# Side-chain replacements in a nanobody against a putative antitermination protein Q

The target was the putative DLP12 prophage antitermination protein Q from Morganellaceae.

Target sequence: MYRDMQKILSHWGGWVVQGRVNIGWKSVSAGFENAVTYTSNNKLSCSDDDGMVIDGCVAKLRNVGMSQECDFIEDHYVKGISKRAIGRSSKLSESEVRKRMLLAESFILGCLEVLNKNS

Starting nanobody, numbered sequentially rather than by an antibody scheme: EVQLVESGGGLVQPGGSLRLSCAASGFDFDYVAMSWVRQAPGKGLEWVATILAATGSAYYVDSVKGRFTISRDNAKKSLYLQMNSLRAEDTAVYYCARPRAVRIGGQTYLYFTHRGQGTLVTVSS

Backbone model:
Amino acid sequence: MYRDMQKILSHWGGWVVQGRVNIGWKSVSAGFENAVTYTSNNKLSCSDDDGMVIDGCVAKLRNVGMSQECDFIEDHYVKGISKRAIGRSSKLSESEVRKRMLLAESFILGCLEVLNKNS
Amino acid sequence: EVQLVESGGGLVQPGGSLRLSCAASGFDFDYVAMSWVRQAPGKGLEWVATILAATGSAYYVDSVKGRFTISRDNAKKSLYLQMNSLRAEDTAVYYCARPRAVRIGGQTYLYFTHRGQGTLVTVSS
Repeated sequence: MYRDMQKILSHWGGWVVQGRVNIGWKSVSAGFENAVTYTSNNKLSCSDDDGMVIDGCVAKLRNVGMSQECDFIEDHYVKGISKRAIGRSSKLSESEVRKRMLLAESFILGCLEVLNKNS
Repeated sequence: EVQLVESGGGLVQPGGSLRLSCAASGFDFDYVAMSWVRQAPGKGLEWVATILAATGSAYYVDSVKGRFTISRDNAKKSLYLQMNSLRAEDTAVYYCARPRAVRIGGQTYLYFTHRGQGTLVTVSS
């Protein structure tokens, strides 16, 4: 479970960096409110749909007072910055960065689990 | 209860610039990717740009890369599209929208659950 979150976030980070939607996004009808039941792939794939869902869950950290932890997640998984380097720039030990990232990762997992149960 | 209100459209000469705005309410704007889509007269919807919620990473259709910039202000719950070097083919009604991706036949499609009334951009000499 916990190792799965680090892998999920690593794939999300790669998806963000690739500047994806190089495939031709084609519009579908925009007139259907609630017409599409969201279905996510909980296996460690990162389609465009999965990437947008994960990104939204990461963003929720900022609403619950974990904005610095959100920055750590982005720095590490998107920008590839080591946890030690994050600690230096944030004036925290690597151990404290790891602890706060673990809390953030657990929060994101909870958000993803709620979305899957509501599908 | 979800509201998206676009503004900033108008008549502009080729080569000109416009900045579109979208005011969002009734949903957690900070947590969702947001998109601009457009509809030229007599045509279907065309995706223009998307901006992610957490990272702010932006993606564009090829025809507008280097000319358009999508941005967001989560404090104001607002989405923006800066359009530079406008061309006649950019003439369209522009909508902000909440995107969903759906996969059909190995292709990814945008699907929109909500959009505003749109704002008209006319590029004509």

All structures and binding effects described here were predicted by computation, and none was measured.

## The CDR loops

The first variant, A54Y/L110E, was inferior by the score to the starting nanobody, which stayed on as the template, the best design so far and the parent of the next variant. The replacements put a large aromatic ring in CDR2 and exchanged a hydrophobic CDR3 side chain for an acid. Neither design could be placed reliably on the target, so the decline could not be traced to a contact or to either replacement.

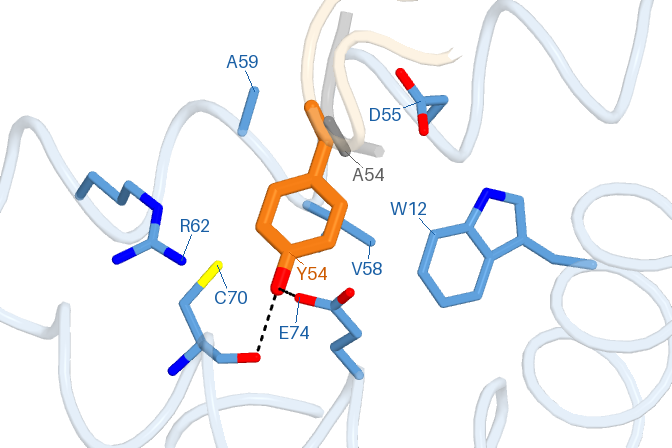
The binder's A54Y replacement near target Asp55, Val58, Ala59 and Arg62, with the old side chain in gray, the new one in orange and target residues in blue. Each close-up shows one of several predicted models, with close polar atoms joined by dashes; the text goes by what most predictions agree on, which may be fewer bonds.

With A53N, predicted affinity fell. Asparagine brought a polar amide to a CDR2 position that had carried only a methyl group. Such a group is costly to bury without a hydrogen-bonding partner, but the binding geometry was too uncertain to show whether that applied here.

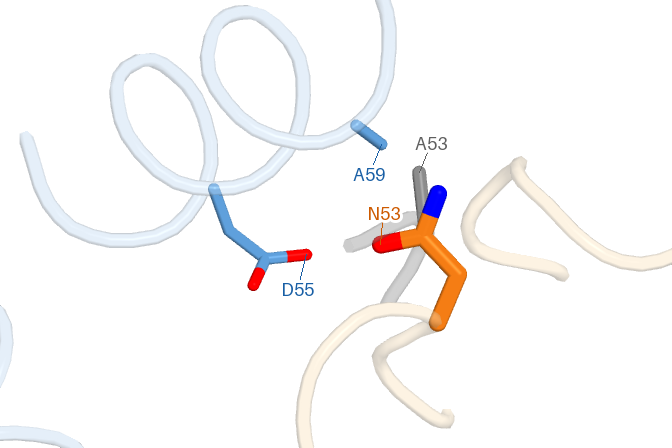
A53N in the binder, shown with Asp55 and Ala59 of the target.

The double replacement A53S/Y59T was also inferior by the score. It added a hydroxyl at one CDR2 position and reduced an aromatic residue to a short, branched one at another. No dependable model of the complex emerged, and the two effects could not be separated.

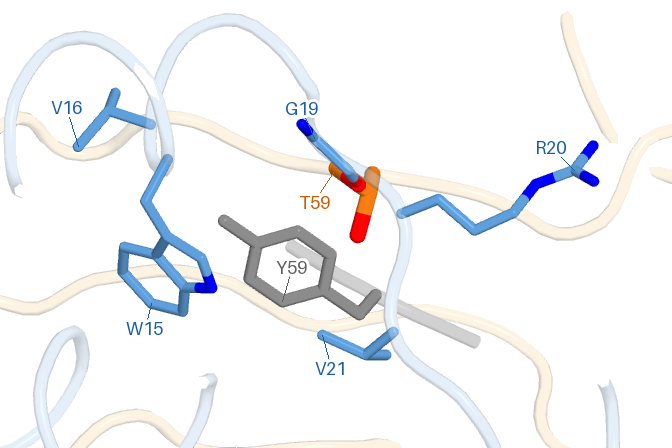
The binder's Y59T replacement beside target Trp15, Val16, Gly19 and Arg20.

R100V left predicted affinity essentially unchanged, and the template was retained. Exchanging a long cationic side chain in CDR3 for a small hydrophobic one is chemically drastic, so the arginine may have contributed little, although the orientation on the target was still unresolved.

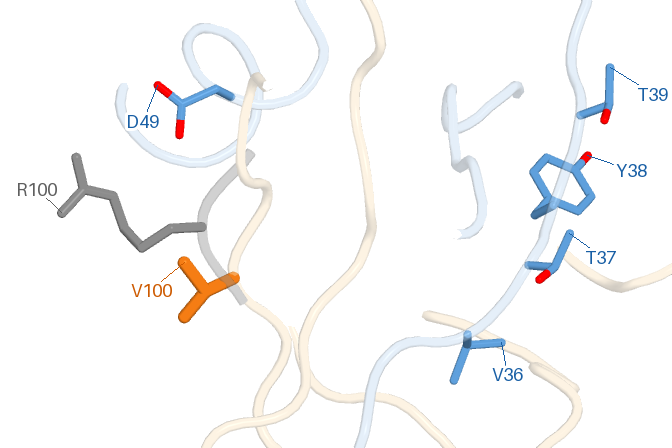
R100V in the binder, with target Val36, Tyr38 and Asp49.

Predicted affinity fell for A33D/Y111F, which introduced a negative charge into CDR1 and removed a phenolic hydroxyl from CDR3. This variant also lacked a settled binding mode, leaving no structural basis for blaming one replacement over the other.

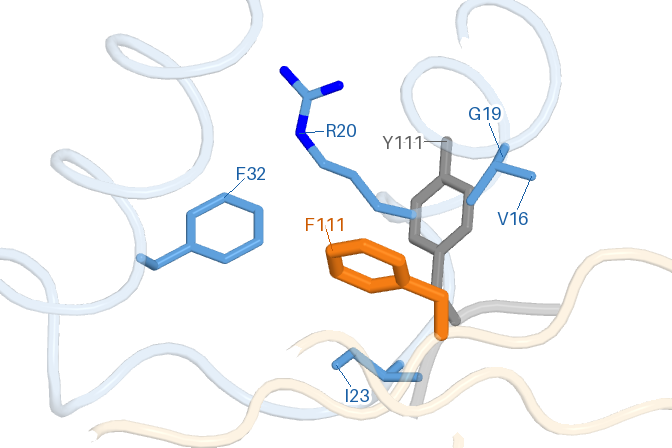
Y111F near target Arg20, Ile23 and Phe32, with the old binder superimposed on the new pose.

L52F proved inferior by the score as well. This CDR2 position remained hydrophobic but became larger and flatter, which suggested that size or shape mattered there. No trustworthy contacts were available to test that reading.

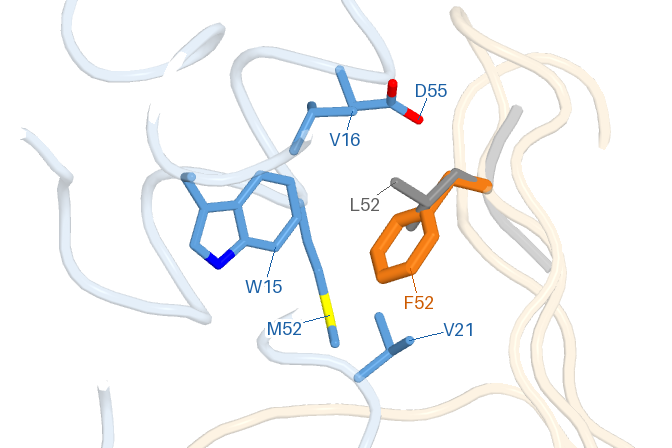
The binder's L52F replacement among target Trp15, Val16, Met52 and Asp55.

## CDR3 and the flank of CDR2

With R100K/L110W, both in CDR3, predicted affinity rose, and the variant became the template. The complex could now be modelled with confidence. The binder's Trp110 lay against Ile23, Trp25, Asp48 and Met52 of the target and formed a hydrogen bond to Asp48, whereas the binder's Lys100 made no persistent contact.

An indole suits a mixed patch of this kind, because its broad ring can cover nonpolar side chains while its NH donates a hydrogen bond to a carboxylate. The contacts made the tryptophan a plausible source of the gain, but neither replacement was tested alone, so the credit belonged to the pair.

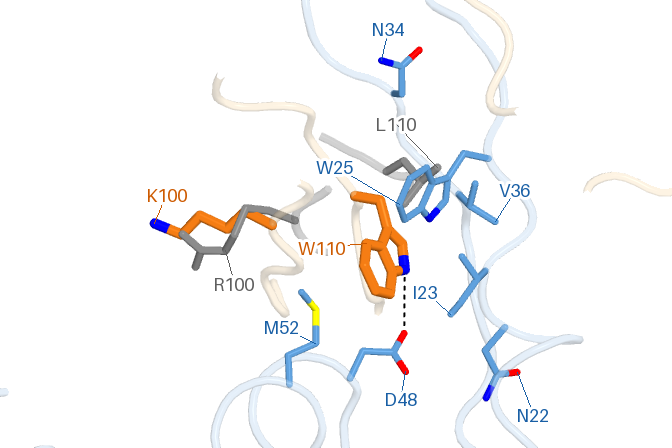
L110W and R100K in the binder, with target residues including Ile23, Trp25, Asp48 and Met52.

Against this new template, Y59L was inferior by the score. Tyr59, on the flank of the binder's CDR2, had hydrogen-bonded to the backbone of target Val16 and rested against target Gly19, Arg20 and Ile23. With leucine, the complex was no longer well defined. Leucine has neither the reach nor the hydroxyl of tyrosine, so the lost backbone bond was a likely cause. The earlier decline with threonine at this position was compatible with that view, although that variant carried a second replacement.

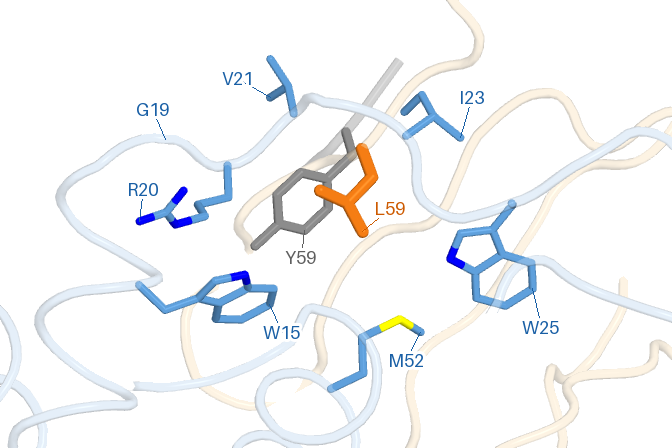
The binder's Y59L replacement alongside target Gly19, Arg20 and Ile23.

A101Y/F112I produced a steep fall in predicted affinity. In the template's CDR3, Ala101 sat against target Asp48 and Asp49, and Phe112 against target Trp25 and Asn34. The variant had no reliable placement. A tyrosine may have been too large for the space occupied by alanine, or isoleucine may have been a poor substitute for a flat ring beside the target's tryptophan, and the joint change could not distinguish these possibilities.

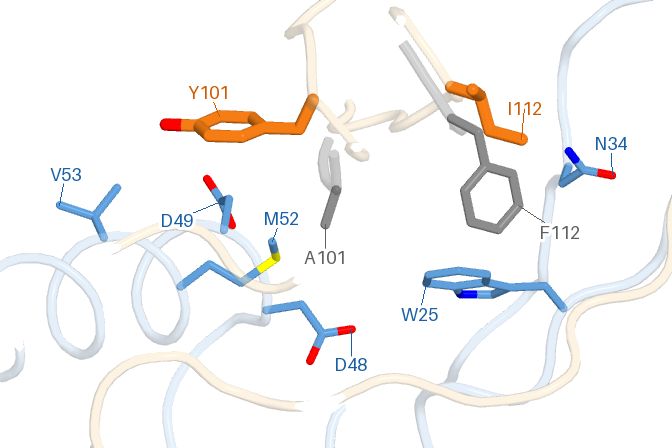
A101Y and F112I near target Trp25, Asn34, Asp48 and Asp49, with the variant overlaid on the earlier design's pose.

The CDR2 variant A54D was far inferior by the score. The binder's Ala54 had nestled against Asp55, Val58 and Ala59 on a target helix, with its backbone hydrogen-bonded to Asp55. Aspartate would bring a carboxylate next to that acid and into partly nonpolar surroundings. Charge repulsion and the cost of shedding water could both explain why a credible binding mode disappeared.

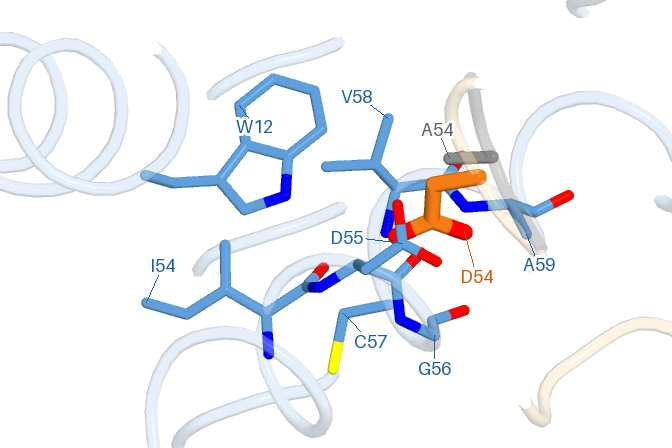
A54D against target Asp55, Val58 and Ala59, with the variant overlaid on the earlier design's pose.

Predicted affinity also fell with Y111N in CDR3. The binder's Tyr111 had only grazed target Phe32 and Asn34, yet the asparagine variant could not be positioned with any certainty. Such marginal contacts did not readily explain the result. The ring may instead have supported the shape of the loop next to the binder's Trp110.

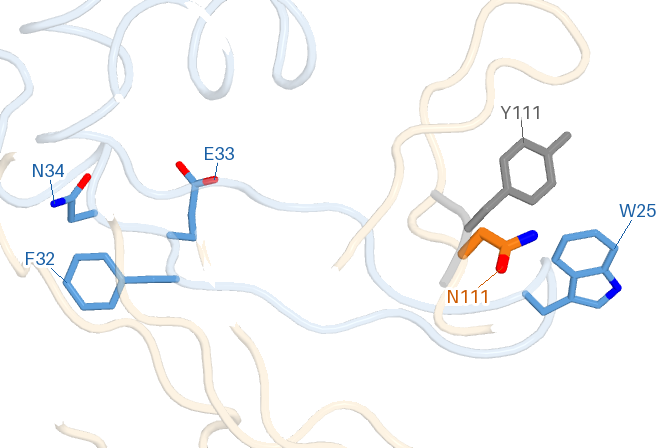
Y111N in the binder, shown with target Trp25, Phe32 and Asn34.

## The tip of CDR2

G56Y was superior by the score and joined R100K/L110W in the template. Neither the glycine nor the tyrosine at binder position 56 touched the target consistently. The difference appeared nearby, where the backbone of the binder's Ala54 gained a hydrogen bond to target Arg62. Glycine permits many backbone conformations, and replacing it may have settled the CDR2 turn in one that presented Ala54 more favorably to the helix. On that reading, the benefit was indirect.

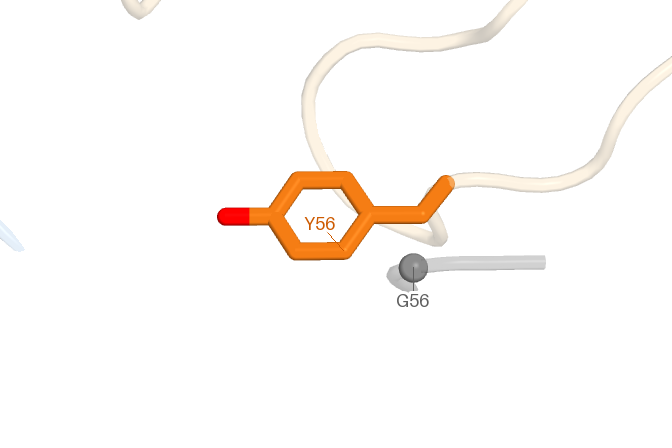
The binder's G56Y replacement, with no target residue near enough to be drawn.

When A54D was repeated on the updated template, predicted affinity again fell sharply. The binder's alanine now had backbone hydrogen bonds to target Asp55 and Arg62, in addition to its fit against Asp55, Val58 and Ala59, and the aspartate again left the complex unresolved. The same outcome in two backgrounds strengthened the inference that this close-fitting site could not accommodate a larger, acidic side chain.

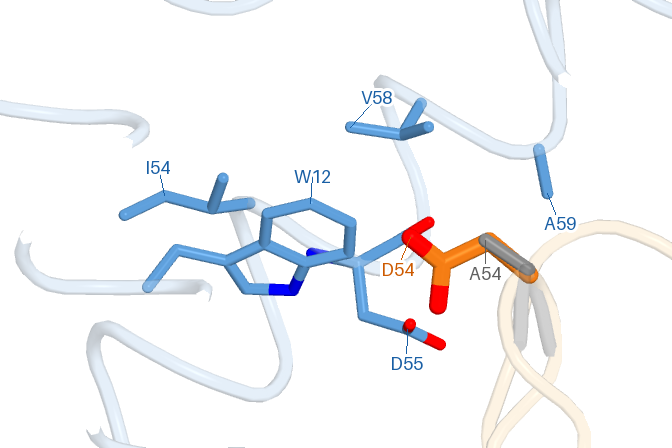
A54D near target Trp12, Asp55, Val58 and Ala59, with the variant superimposed on the earlier design's pose.

At the adjacent position, T55Y was markedly inferior by the score. The binder's Thr55 had fitted against Trp12, Val16 and Glu74 of the target, whereas the tyrosine variant found no convincing position. Although an aromatic ring might seem a natural partner for tryptophan and valine, the space among these helical residues appeared to suit a compact side chain.

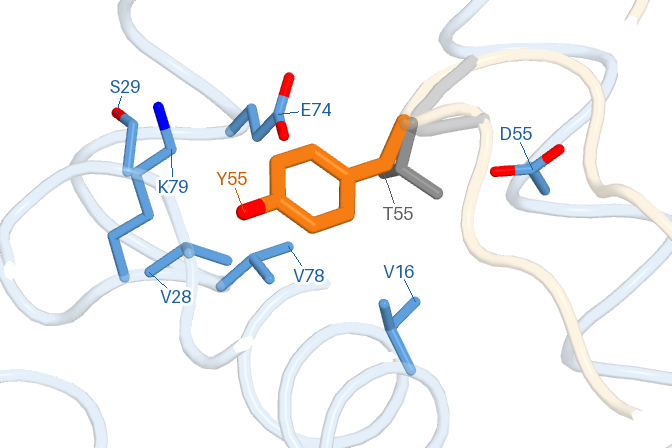
T55Y with target Val16, Glu74, Val78 and Lys79, the variant being overlaid on the earlier design's pose.

## The surfaces around target Asp48 and Glu74

T108D in CDR3 brought a large rise in predicted affinity and was carried into the template. The binder's Thr108 had been in contact with target Asp48, and the new aspartate kept that contact, placing like charges close together while the nanobody shifted on the target.

The local contacts did not explain the gain, since neighboring carboxylates would ordinarily repel. The altered orientation may have improved the fit as a whole, or aspartate may have favored a useful loop conformation, but neither explanation was established. The contrast with A54D showed that an acid placed near an acid could have opposite outcomes at different parts of the same interface.

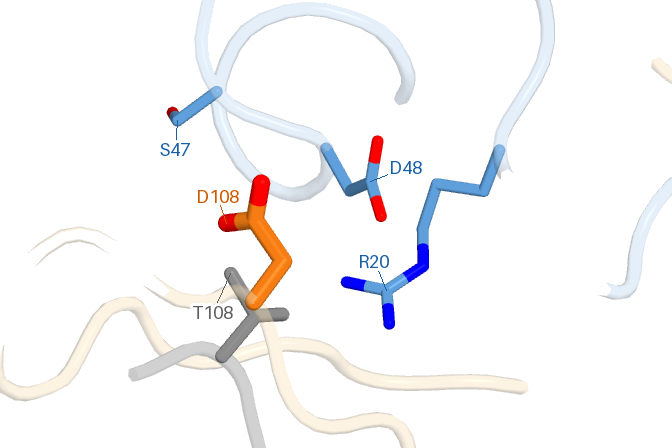
T108D in the binder, beside target Arg20, Ser47 and Asp48.

The combination T55Y/W110F was far inferior by the score to this template. In CDR2, Thr55 had contacted target Trp12 and Glu74, while Tyr55 left Trp12 and lay against Glu74, Val78 and Lys79. In CDR3, Trp110 had by now been touching target Asp48 and Met52, with its hydrogen bond to Asp48 intact, while Phe110 kept only Met52. The nanobody also changed position. Phenylalanine has no counterpart to the indole NH, which accounted for the missing bond. However, T55Y alone had already been very damaging on the previous template, so the separate cost of W110F remained unknown.

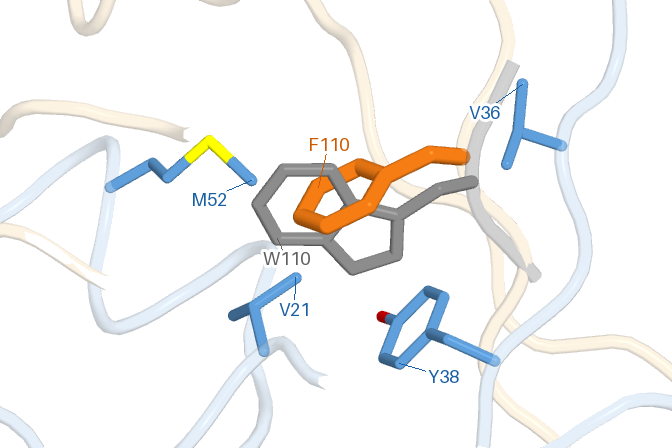
W110F near target Val21, Val36, Tyr38 and Met52, with the old binder superimposed on the new pose.

For the single replacement W110K, predicted affinity fell. The lysine formed a salt bridge with target Asp48, hydrogen-bonded to the backbone of target Arg20 and lay along target Val21, Trp25 and Asp48. Elsewhere, the binder's Tyr59 gained a contact with target Asn22. What disappeared was the tryptophan's contact with target Met52. The new interactions apparently did not compensate for a rigid ring that covered the methionine while also engaging the acid, perhaps because a flexible, charged side chain is costly to immobilize and desolvate.

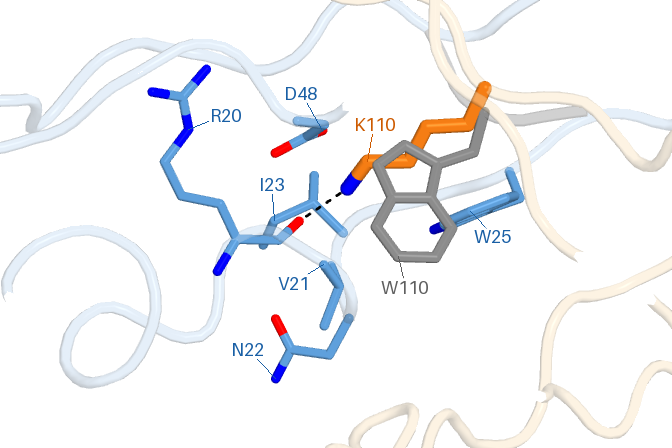
W110K among target Arg20, Val21, Trp25 and Asp48, with the old binder superimposed on the new pose.

T55H was inferior by the score, and by a wide margin. The histidine retained the threonine's contact with target Glu74 but exchanged Trp12 for Val78. The nanobody moved, and the backbone of its Ala54 lost the hydrogen bond to target Arg62. Histidine and tyrosine differ in size and polarity, yet both moved away from Trp12 where they could be modelled. This suggested that a ring at binder position 55 was too bulky and displaced the CDR2 turn.

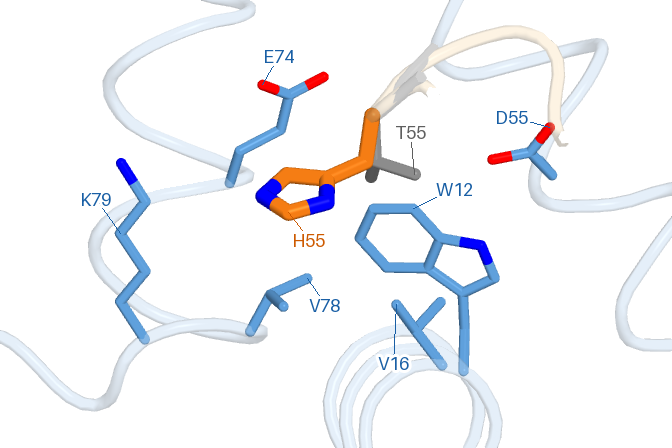
The binder's T55H replacement, with target Trp12, Glu74 and Val78.

## The interface as a whole

The best design overall carried G56Y/R100K/T108D/L110W. It was far superior by the score to the starting nanobody, and its interface was predicted with confidence.

Final sequence: EVQLVESGGGLVQPGGSLRLSCAASGFDFDYVAMSWVRQAPGKGLEWVATILAATYSAYYVDSVKGRFTISRDNAKKSLYLQMNSLRAEDTAVYYCARPKAVRIGGQDYWYFTHRGQGTLVTVSS

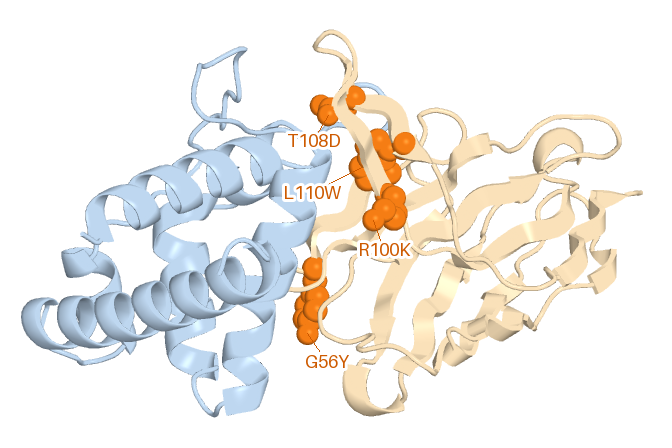
The whole final complex, with the target in pale blue, the binder in pale orange and the side chains that differ from the start as orange spheres.

In the model, the nanobody covered a largely helical surface on which acidic and nonpolar residues lay side by side. Target Met52 was surrounded by the binder's Ala33, Pro99 and Trp110, and the target stretch from Ser47 to Asp49 met the binder's Ala101, Arg103, Asp108 and Trp110. In CDR2, Leu52 rested against target Trp15, Val16 and Asp55, while the backbones of Ala53 and Ala54 hydrogen-bonded to that aspartate. Tyr31 in CDR1 lay along target Ala59, Lys60 and Asn63, with a hydrogen bond to the last, and framework Trp47 touched target Asn22, although neither of these binder residues was varied.

In CDR3, the predictions favored tryptophan at position 110, where one side chain could both cover target Met52 and donate a hydrogen bond to Asp48. They also favored aspartate at 108 and tyrosine over asparagine at 111, for reasons the contacts left open. In CDR2, they favored small residues at the tip, namely Ala53, Ala54 and Thr55, which probably let the backbone approach target Asp55 and Arg62. Around that tip they preferred leucine at 52, tyrosine over glycine at 56, and a tyrosine at 59 able to reach the backbone of target Val16.

The binder changes most clearly disfavored were an acid at position 54, a bulky ring at 55 and the A101Y/F112I pair, with a smaller penalty for trading the indole at 110 for lysine. Overall, the predictions favored a compact CDR2 turn held against the target helix by backbone hydrogen bonds, together with a large, hydrogen-bonding aromatic residue in CDR3.